Researcher: The target is a HepT family RNase toxin from a type VII toxin-antitoxin system of Thermoproteaceae.

Target sequence: MAVIGRLLRIIEEREALLDRYSPDELSDIKTYYSAIYLLQTQAQALIDLAQRAATLMGMEVSGYVDAGEKLSILGVISPEDLRLYKSIVTFRNIVVHQYAVVDLEVIRRIIANKEYRKVTELARKIASRINDP

Starting minibinder: SNMSKEEKKVEKALDDRYNFLLWVSDDPEFLEKVKKRVKKLVLKYVKKHGKVPEEILEKAQKTLQIAVIDEENVEKAIKELEEVIKKFEKENQ

Structure prediction before any mutation:
């Protein structure tokens, strides 16, 4: 219960910080690494939120992707939401290995189009289905 | 010899990049077509030589990225991948 709220707050705070960047600022190496860190931790918090939510709804969860699949089975997220969730899991896995850092131009597109807001929207959808008593 | 382990490594790397790029792609069908073309080229090299140089794999992944962020230059990117492959073919002689 308190965990879902804390995870959602983290996700929203990451979005607020990402909203402050323009795509042009990513040419600065410190800004670039900061943006990647914010995106990575936002993605991880969504994954943690999904796992917690699926567990609270009585599912056994066996990994990052499985959490999203279980939420889709429960009708918490749509098939389109599940595709987005899987893409975010894949992004997080790529970034965590460091040697597969995503190209600057892809990160610029994420910032320019505010694609990270889809992460927050998905987190809010999942969180809205969780009863806190 | 059978190099199926290295082939699976290539498939996973390209499929992971493809799955991530679906987050930001405006044309996922085009991205999938490019992935299939790129995968065929890289797997052909791996089947012949038993391993994938990191430069080939990195160029293949960048080509998928170009399919999303700079679609009109995909054919140029694929030609550049073929040139990198030819470079490593010469070095294996």
């Amino acid at each position: 219960m308190a965990v879902i709220g804390r995870l959602l707050r983290i996700i929203e705070e990451r979005e607020a910080l990402l909203d402050r960047y323009s795509p042009d600022e990513l040419s600065d190496i410190k800004t670039y690494y900061s943006a990647i860190y914010l995106l990575q931790t936002q993605a991880q918090a969504l994954i943690d939120l999904a796992q917690r939510a699926a567990t609270l709804m009585g599912m056994e969860v066996s990994g990052y992707v499985d959490a999203g699949e279980k939420l889709s089975i429960l009708g918490v997220i749509s098939p389109e939401d599940l595709r987005l969730y899987k893409s975010i899991v894949t992004f997080r896995n790529i970034v965590v290995h460091q040697y597969a850092v995503v190209d600057l131009e892809v990160i610029r597109r994420i910032i320019a189009n505010k694609e990270y807001r889809k992460v927050t929207e998905l987190a809010r959808k999942i969180a809205s289905r969780i009863n806190d008593p | 010899s059978n190099m199926s382990k290295e082939e699976k490594k290539v498939e996973k790397a390209l499929d992971d990049r493809y799955n991530f790029l679906l987050w930001v792609s405006d044309d996922p069908e085009f991205l999938e077509k490019v992935k299939k073309r790129v995968k065929k080229l890289v797997l052909k090299y791996v089947k012949k030589h038993g391993k994938v140089p990191e430069e080939i794999l990195e160029k293949a992944q960048k080509t998928l990225q170009i399919a999303v962020i700079d679609e009109e230059n995909v054919e140029k990117a694929i030609k550049e991948l073929e040139e990198v492959i030819k470079k490593f073919e010469k070095e294996n002689q």

Modeller: All structures and binding outcomes here are predictions, with no affinity measurements behind them.

Researcher: The first variant is p.Gln65Leu. Gln65, in the binder's third helix, rests against the target's Asp103 and Val106. What happens?

Modeller: The modelled interface deteriorates sharply, and no reliable pose emerges. Leucine cannot hydrogen-bond through its side chain, which may matter beside an aspartate. The starting sequence remains the working design.

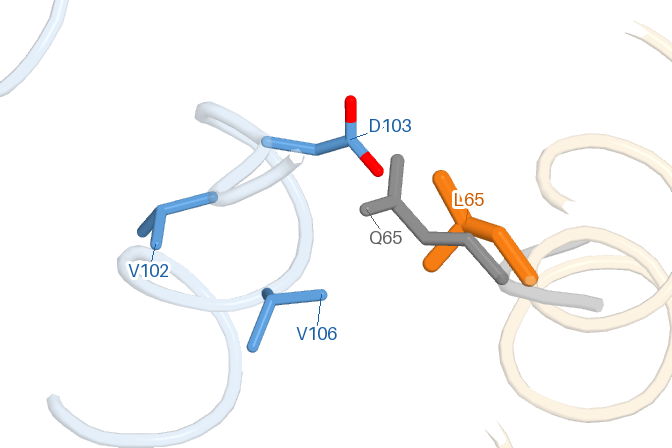
The p.Gln65Leu site near target Val102, Asp103 and Val106, with the old side chain gray, the new one orange and target residues blue. The close-ups each come from a single predicted structure, whose polar contacts are dashed; the discussion ignores those that don't recur across predictions.

Researcher: What about p.Val24Thr with p.Ile69Val? Val24, in the first helix, contacts target Arg109, Ile110 and Glu115, with a backbone hydrogen bond to Arg109. Ile69, in the third, meets target Glu105 and Val106.

Modeller: Predicted affinity is lower, and the pose is uncertain, so neither is kept. Both reduce hydrophobic surface, but their effects cannot be separated.

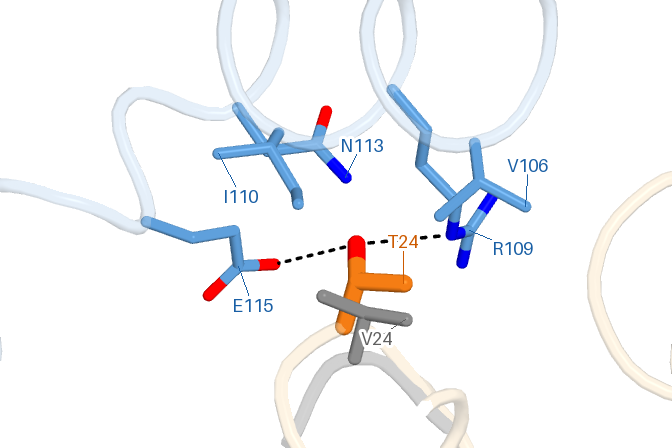
The p.Val24Thr site near target Arg109, Ile110 and Glu115.

Researcher: Next is p.Leu21Val, in the first helix, where leucine leans on the target's Val106.

Modeller: This outperforms in silico and becomes the working design. Val21 only grazes Val106. Binder Asp16 and Asn19 gain contact with target Ile94, and Asn19's backbone hydrogen bond moves from target Ser87 to Thr90, while binder Phe20 and Trp23 lose target Ile110 and Leu84, respectively. The helix may settle differently, though the contacts do not clearly explain the gain.

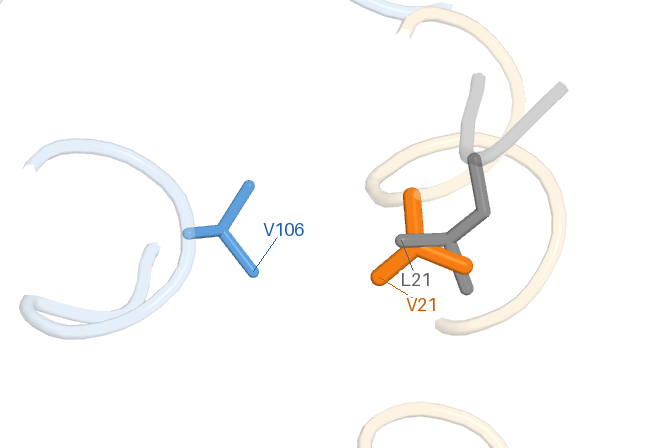
The p.Leu21Val site beside target Val106.

Researcher: And p.Leu22Phe with p.Trp23Phe? In the first helix, Leu22 touches target Ser87, while Trp23 lies against target Ser87, Ile88, Phe91, Ile110, Glu115, Tyr116 and Val119.

Modeller: The pair is predicted to bind far worse, without a dependable pose, and is dropped. Phenylalanine may underfill the tryptophan's broad, largely hydrophobic site, although added bulk at 22 could contribute.

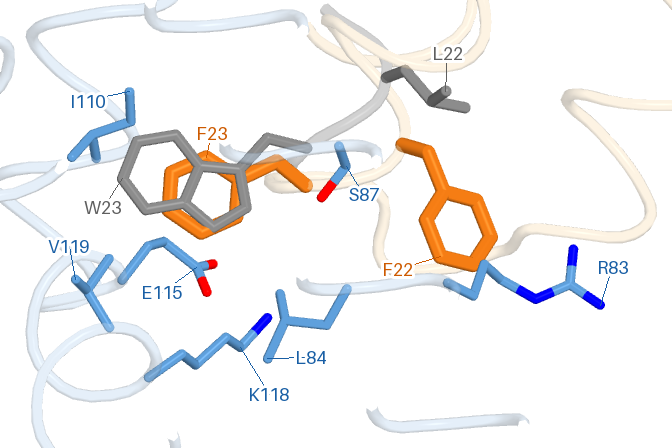
The p.Trp23Phe and p.Leu22Phe sites near target Leu84, Ser87, Ile110 and Val119.

Researcher: Now p.Lys12Tyr, p.Trp23His and p.Val24Ala, all in the first helix. Lys12 just brushes target Gln98, Trp23 occupies that broad site, and Val24 meets target Arg109, Ile110 and Glu115.

Modeller: Predicted affinity is much lower, with no trustworthy placement, so the working design stands. Shrinking both 23 and 24 plausibly removes too much nonpolar packing, but no single substitution can be blamed.

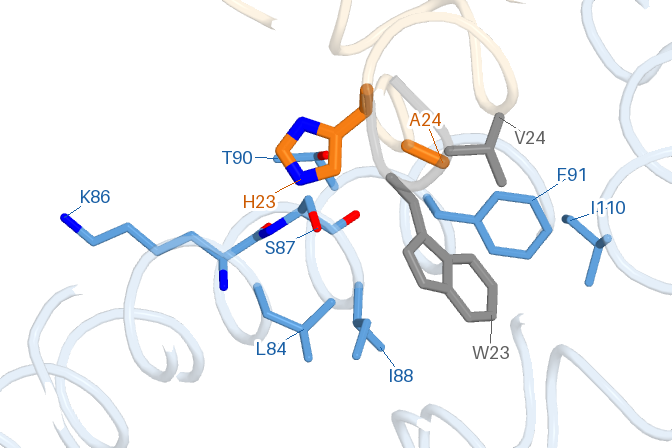
The p.Trp23His and p.Val24Ala sites near target Ile88, Phe91 and Ile110, overlaid on the earlier pose.

Researcher: How about p.Phe20Lys with p.Val42Ile? Phe20, in the first helix, sits among target Phe91, Ile94, Val101, Val102, Asp103 and Val106. Val42, in the second, has no lasting target contact.

Modeller: This underperforms badly in silico and is discarded. Its pose is unresolved. Putting a charge into such a hydrophobic patch is the likelier cause, though Ile42 might also disturb the fold.

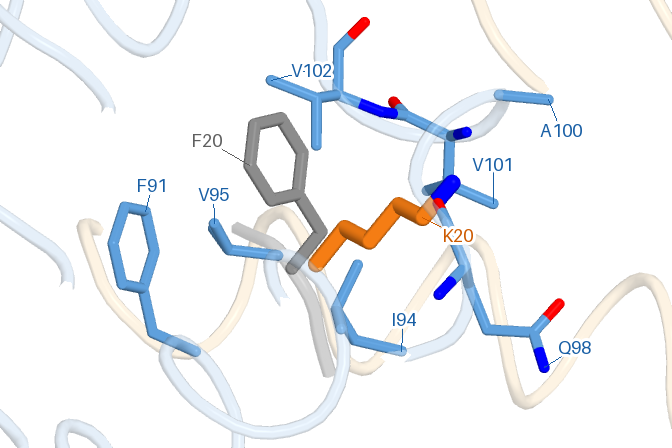
The p.Phe20Lys site near target Phe91, Ile94 and Val102, overlaid on the earlier pose.

Researcher: What does p.Ala13Val do? Ala13 is in the first helix and makes no persistent target contact.

Modeller: The modelled interface deteriorates severely, leaving no credible pose, so alanine stays. The contacts offer no explanation.

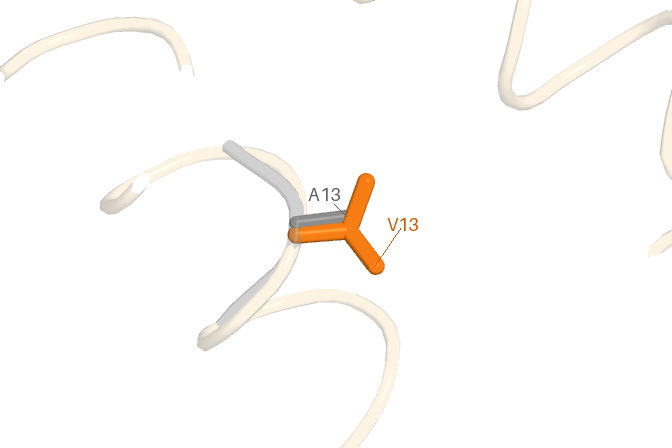
The p.Ala13Val site overlaid on the earlier pose, with no target residue close enough to draw.

Researcher: Take p.Phe20Lys, p.Leu22Phe and p.Phe30Asn together. Phe20 occupies the target's hydrophobic patch, Leu22 touches target Ser87, and Phe30, in the second helix, has no regular target contact.

Modeller: That variant is predicted to bind much worse, cannot be placed reliably, and is set aside. Lys20 is again suspect, but Phe22 has also appeared in a poor variant, and Asn30 could weaken the binder's own packing.

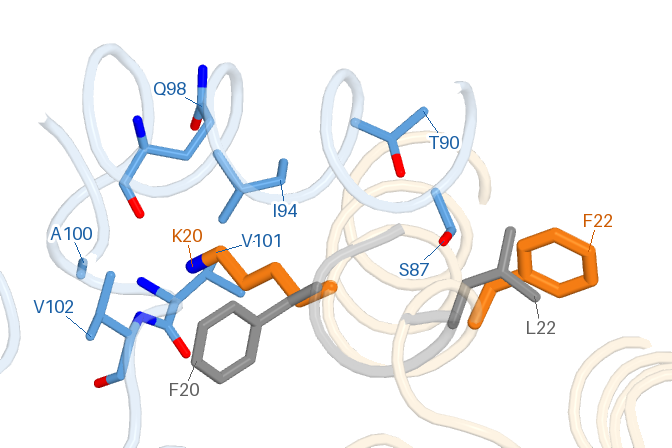
The p.Phe20Lys and p.Leu22Phe sites near target Ser87, Ile94 and Val102, overlaid on the earlier pose.

Researcher: Then p.Ala13Val with p.Val24Ile. Ala13 lacks a stable target contact, while Val24 lies against target Arg109, Ile110 and Glu115.

Modeller: Predicted affinity is higher, and both enter the working design. Val13 still has no stable target contact. Ile24 meets Ile110 and Glu115 and makes a backbone hydrogen bond to Arg109. Binder Asn19 bonds to target Ser87 again, and the recent contacts with target Ile94 go. Since Val13 alone fared poorly, Ile24 makes the difference here, perhaps by filling the space beside Ile110 better.

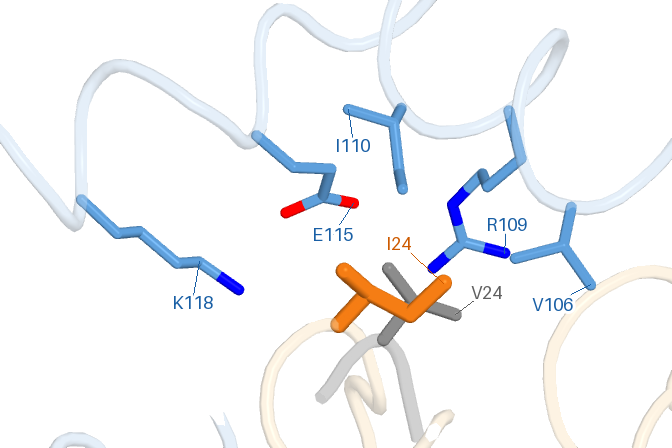
The p.Val24Ile site near target Arg109, Ile110 and Glu115.

Researcher: What about p.Asn19Ile? Asn19, in the first helix, touches target Thr90 and has that backbone hydrogen bond to Ser87.

Modeller: It underperforms heavily in silico, so asparagine stays. Ile19 still touches Thr90 but lacks the bond, and binder Leu22 and Trp23 lose their contact and backbone bond, respectively, with Ser87. In this sequence, the helix seems to sit less snugly there.

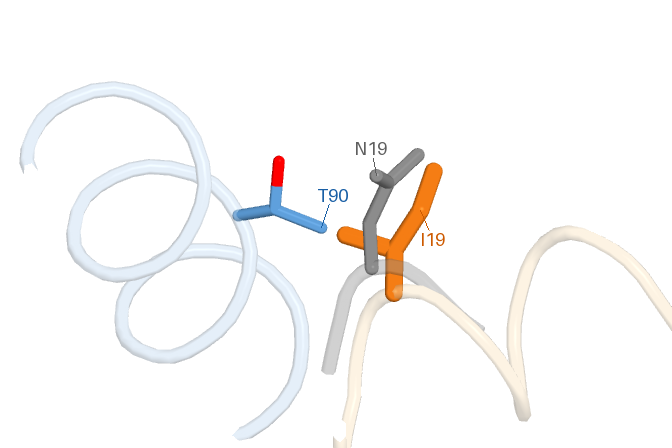
The p.Asn19Ile site beside target Thr90.

Researcher: And p.Gln65Trp? Gln65 now hydrogen-bonds to target Asp103 and lies against it and Val106.

Modeller: This is predicted to bind far worse, with no convincing pose, and is not kept. The rigid indole is probably too bulky to reproduce glutamine's polar contact.

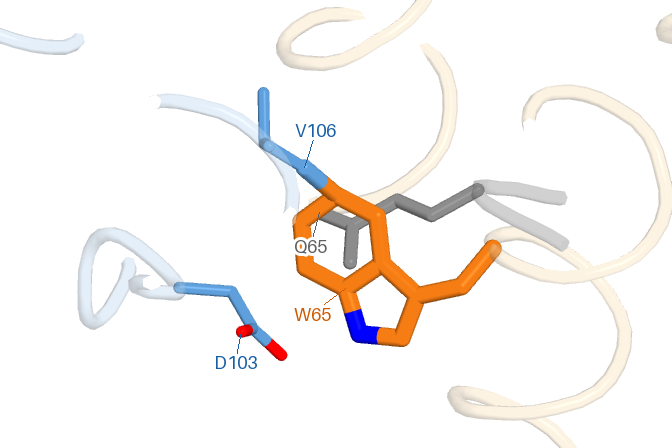
The p.Gln65Trp site near target Asp103 and Val106.

Researcher: Consider p.Phe20Tyr with p.Gln65Met. Phe20 contacts target Phe91, Ile94 and Val106, and Gln65 has the same partners as before.

Modeller: The modelled interface deteriorates, so the working design is unchanged. Both new residues retain their packing partners, but Met65 lacks the hydrogen bond to Asp103, and binder Val21 loses target Val106. The missing bond may be responsible, or tyrosine's hydroxyl in a nonpolar patch.

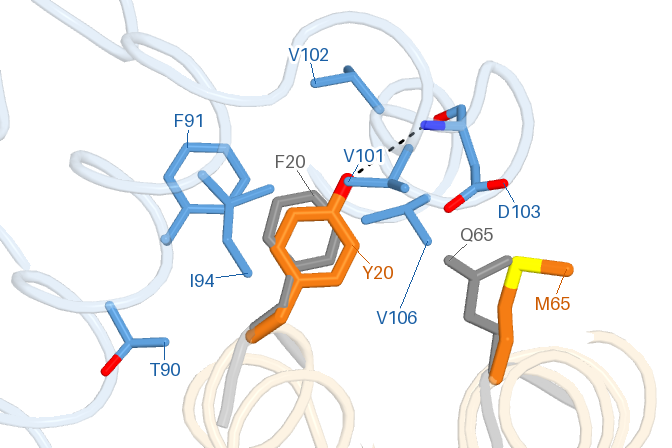
The p.Phe20Tyr and p.Gln65Met sites near target Phe91, Ile94, Asp103 and Val106.

Researcher: Next come p.Phe20Tyr, p.Ile24Leu and p.Ile69Ala. Phe20 sits in the same patch, Ile24 meets target Ile110 and Glu115 and bonds to Arg109, and Ile69 touches target Glu105 and Arg109.

Modeller: Predicted affinity falls steeply, the pose is undetermined, and none is retained. The added hydroxyl, altered branching at 24 and lost bulk at 69 could each spoil the fit.

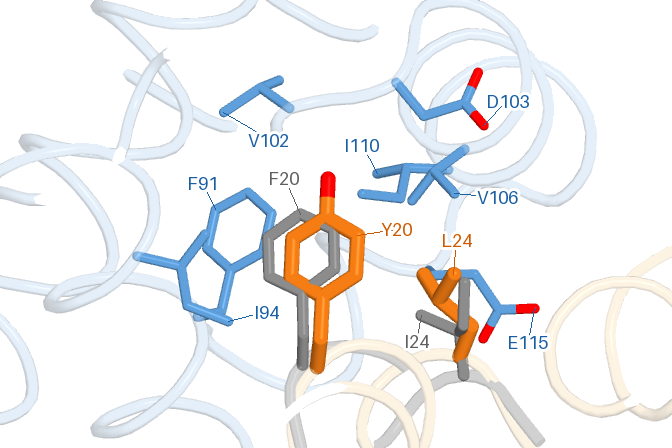
The p.Phe20Tyr and p.Ile24Leu sites near target Phe91, Val106 and Ile110.

Researcher: What happens with p.Arg17Met? Arg17, in the first helix, hydrogen-bonds to the backbone of target Val101.

Modeller: The modelled interface improves, and Met17 joins the working design. It rests against Val101, as binder Gln61 now does, while binder Gln65 bonds to the backbone of target Val101 and Asp103. Binder Val21 and Leu22 lose contacts. Removing arginine may free that stretch of target backbone for Gln65.

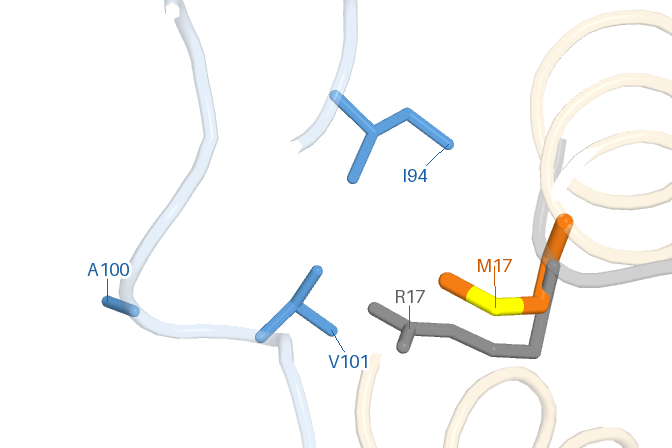
The p.Arg17Met site near target Ile94, Ala100 and Val101.

Researcher: And p.Gln65His, where glutamine makes those backbone bonds and touches target Val106?

Modeller: It is predicted to bind worse, so glutamine stays. His65 bonds to Asp103 and contacts Val106, and binder Lys62 gains a salt bridge to Asp103. However, the bonds to the target backbone disappear, and binder Gln61 leaves Val101. Glutamine's flexible amide, both donor and acceptor, seems to suit this loop better than a ring.

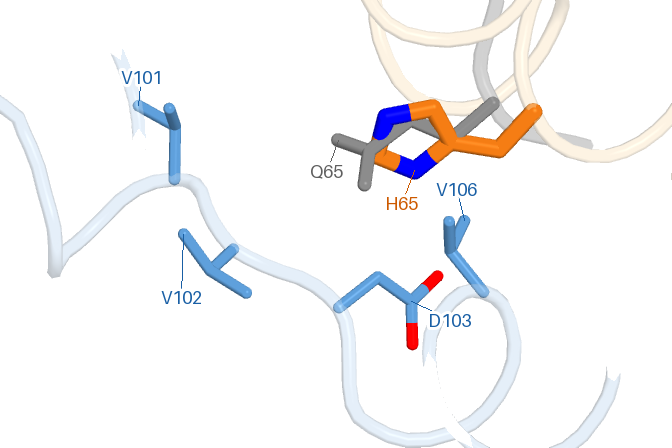
The p.Gln65His site near target Val101, Asp103 and Val106.

Researcher: Now p.Asn19Ile, p.Val21Leu and p.Ile69Thr. Asn19 touches target Thr90 and bonds to Ser87, Val21 skims target Val106, and Ile69 contacts target Asp103, Glu105 and Val106.

Modeller: Together they outperform in silico, giving a new working design. Ile19 meets target Lys86 and Thr90, this time keeping the backbone bond to Ser87. Leu21 only skims Val106, and Thr69 retains Glu105 and Val106. Binder Trp23 leaves Ser87 and bonds to the backbone of target Glu115, binder Lys62 pairs with target Asp103, and binder Met17 loses target Val101. Ile19 alone fared poorly in an earlier sequence, so context evidently matters, and no single substitution earns the credit.

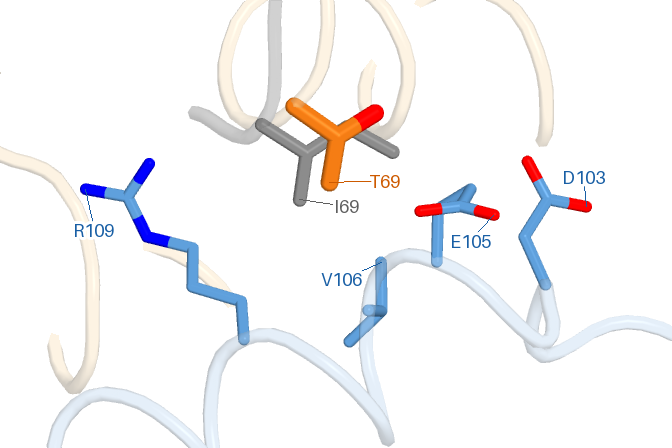
The p.Ile69Thr site near target Asp103, Glu105 and Val106.

Researcher: What about p.Asp16Lys, p.Trp23Leu and p.Ile24Phe? Asp16, in the first helix, touches target Thr90. Trp23 contacts target Leu84, Phe91, Ile110, Glu115 and Val119, with hydrogen bonds to Glu115 and Lys118. Ile24 adjoins target Ile110 and Glu115 and bonds to Arg109.

Modeller: Predicted affinity is far lower, no firm pose is found, and all are dropped. Leucine lacks tryptophan's breadth and ring NH, though crowding at 24 or the charge reversal at 16 could also matter.

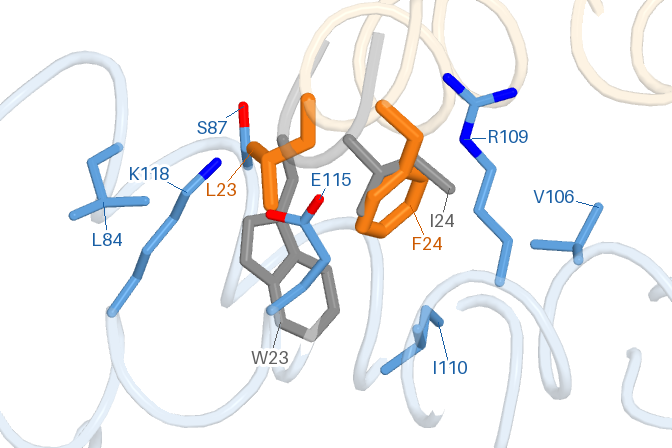
The p.Trp23Leu and p.Ile24Phe sites near target Leu84, Ile110 and Glu115.

Researcher: And p.Leu21Trp with p.Ile24Val? Leu21 lightly touches target Val106, and Ile24 has the contacts just described.

Modeller: The pair underperforms greatly in silico, without a reliable pose, and is not kept. Tryptophan may crowd the interface edge, while valine gives up some bulk beside Ile110.

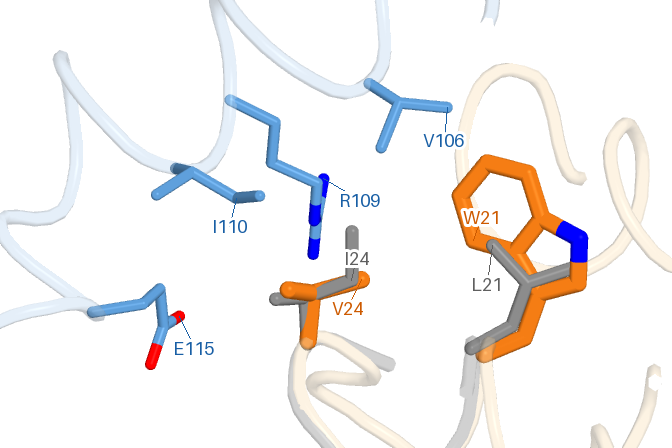
The p.Ile24Val and p.Leu21Trp sites near target Val106, Arg109 and Ile110.

Researcher: Which design is best overall?

Modeller: The working design, which differs from the start by p.Ala13Val, p.Arg17Met, p.Asn19Ile, p.Val24Ile and p.Ile69Thr, with position 21 back to leucine. It is predicted to bind far better than the start, and its modelled interface is confident.

Final sequence: SNMSKEEKKVEKVLDDMYIFLLWISDDPEFLEKVKKRVKKLVLKYVKKHGKVPEEILEKAQKTLQIAVTDEENVEKAIKELEEVIKKFEKENQ

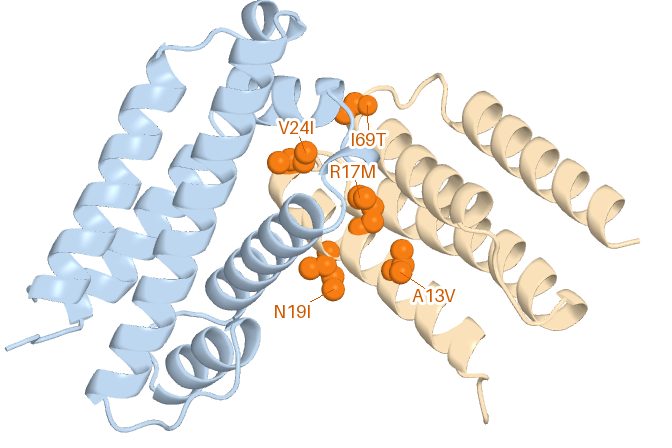
The final complex, with the target pale blue, the binder pale orange and side chains that differ from the start as orange spheres.

Researcher: What does this target want from a binder?

Modeller: The predictions favor a hydrophobic face on the first helix. Phe20 covers target Phe91, Ile94 and Val106, Trp23 spans target Leu84, Phe91, Ile110 and Val119, and Ile24 fits beside target Ile110. Variants with charge or a hydroxyl at 20, or a smaller residue at 23, all fare worse, although each carries other substitutions.

Around that core, the predictions favor polar partners. Gln65 bonds to the target backbone at Val101 and Asp103, and leucine, tryptophan and histidine there each lower predicted affinity. Binder Gln61 bonds to target Gln98, while binder Lys62 and Asp26 form salt bridges with target Asp103 and Arg109, respectively, though none of those three was varied. At the edges, the models prefer methionine to arginine at 17 and accept valine or leucine at 21 and threonine at 69. Val13 and Ile19 appear in improved designs only alongside other substitutions, so avoid introducing either on its own.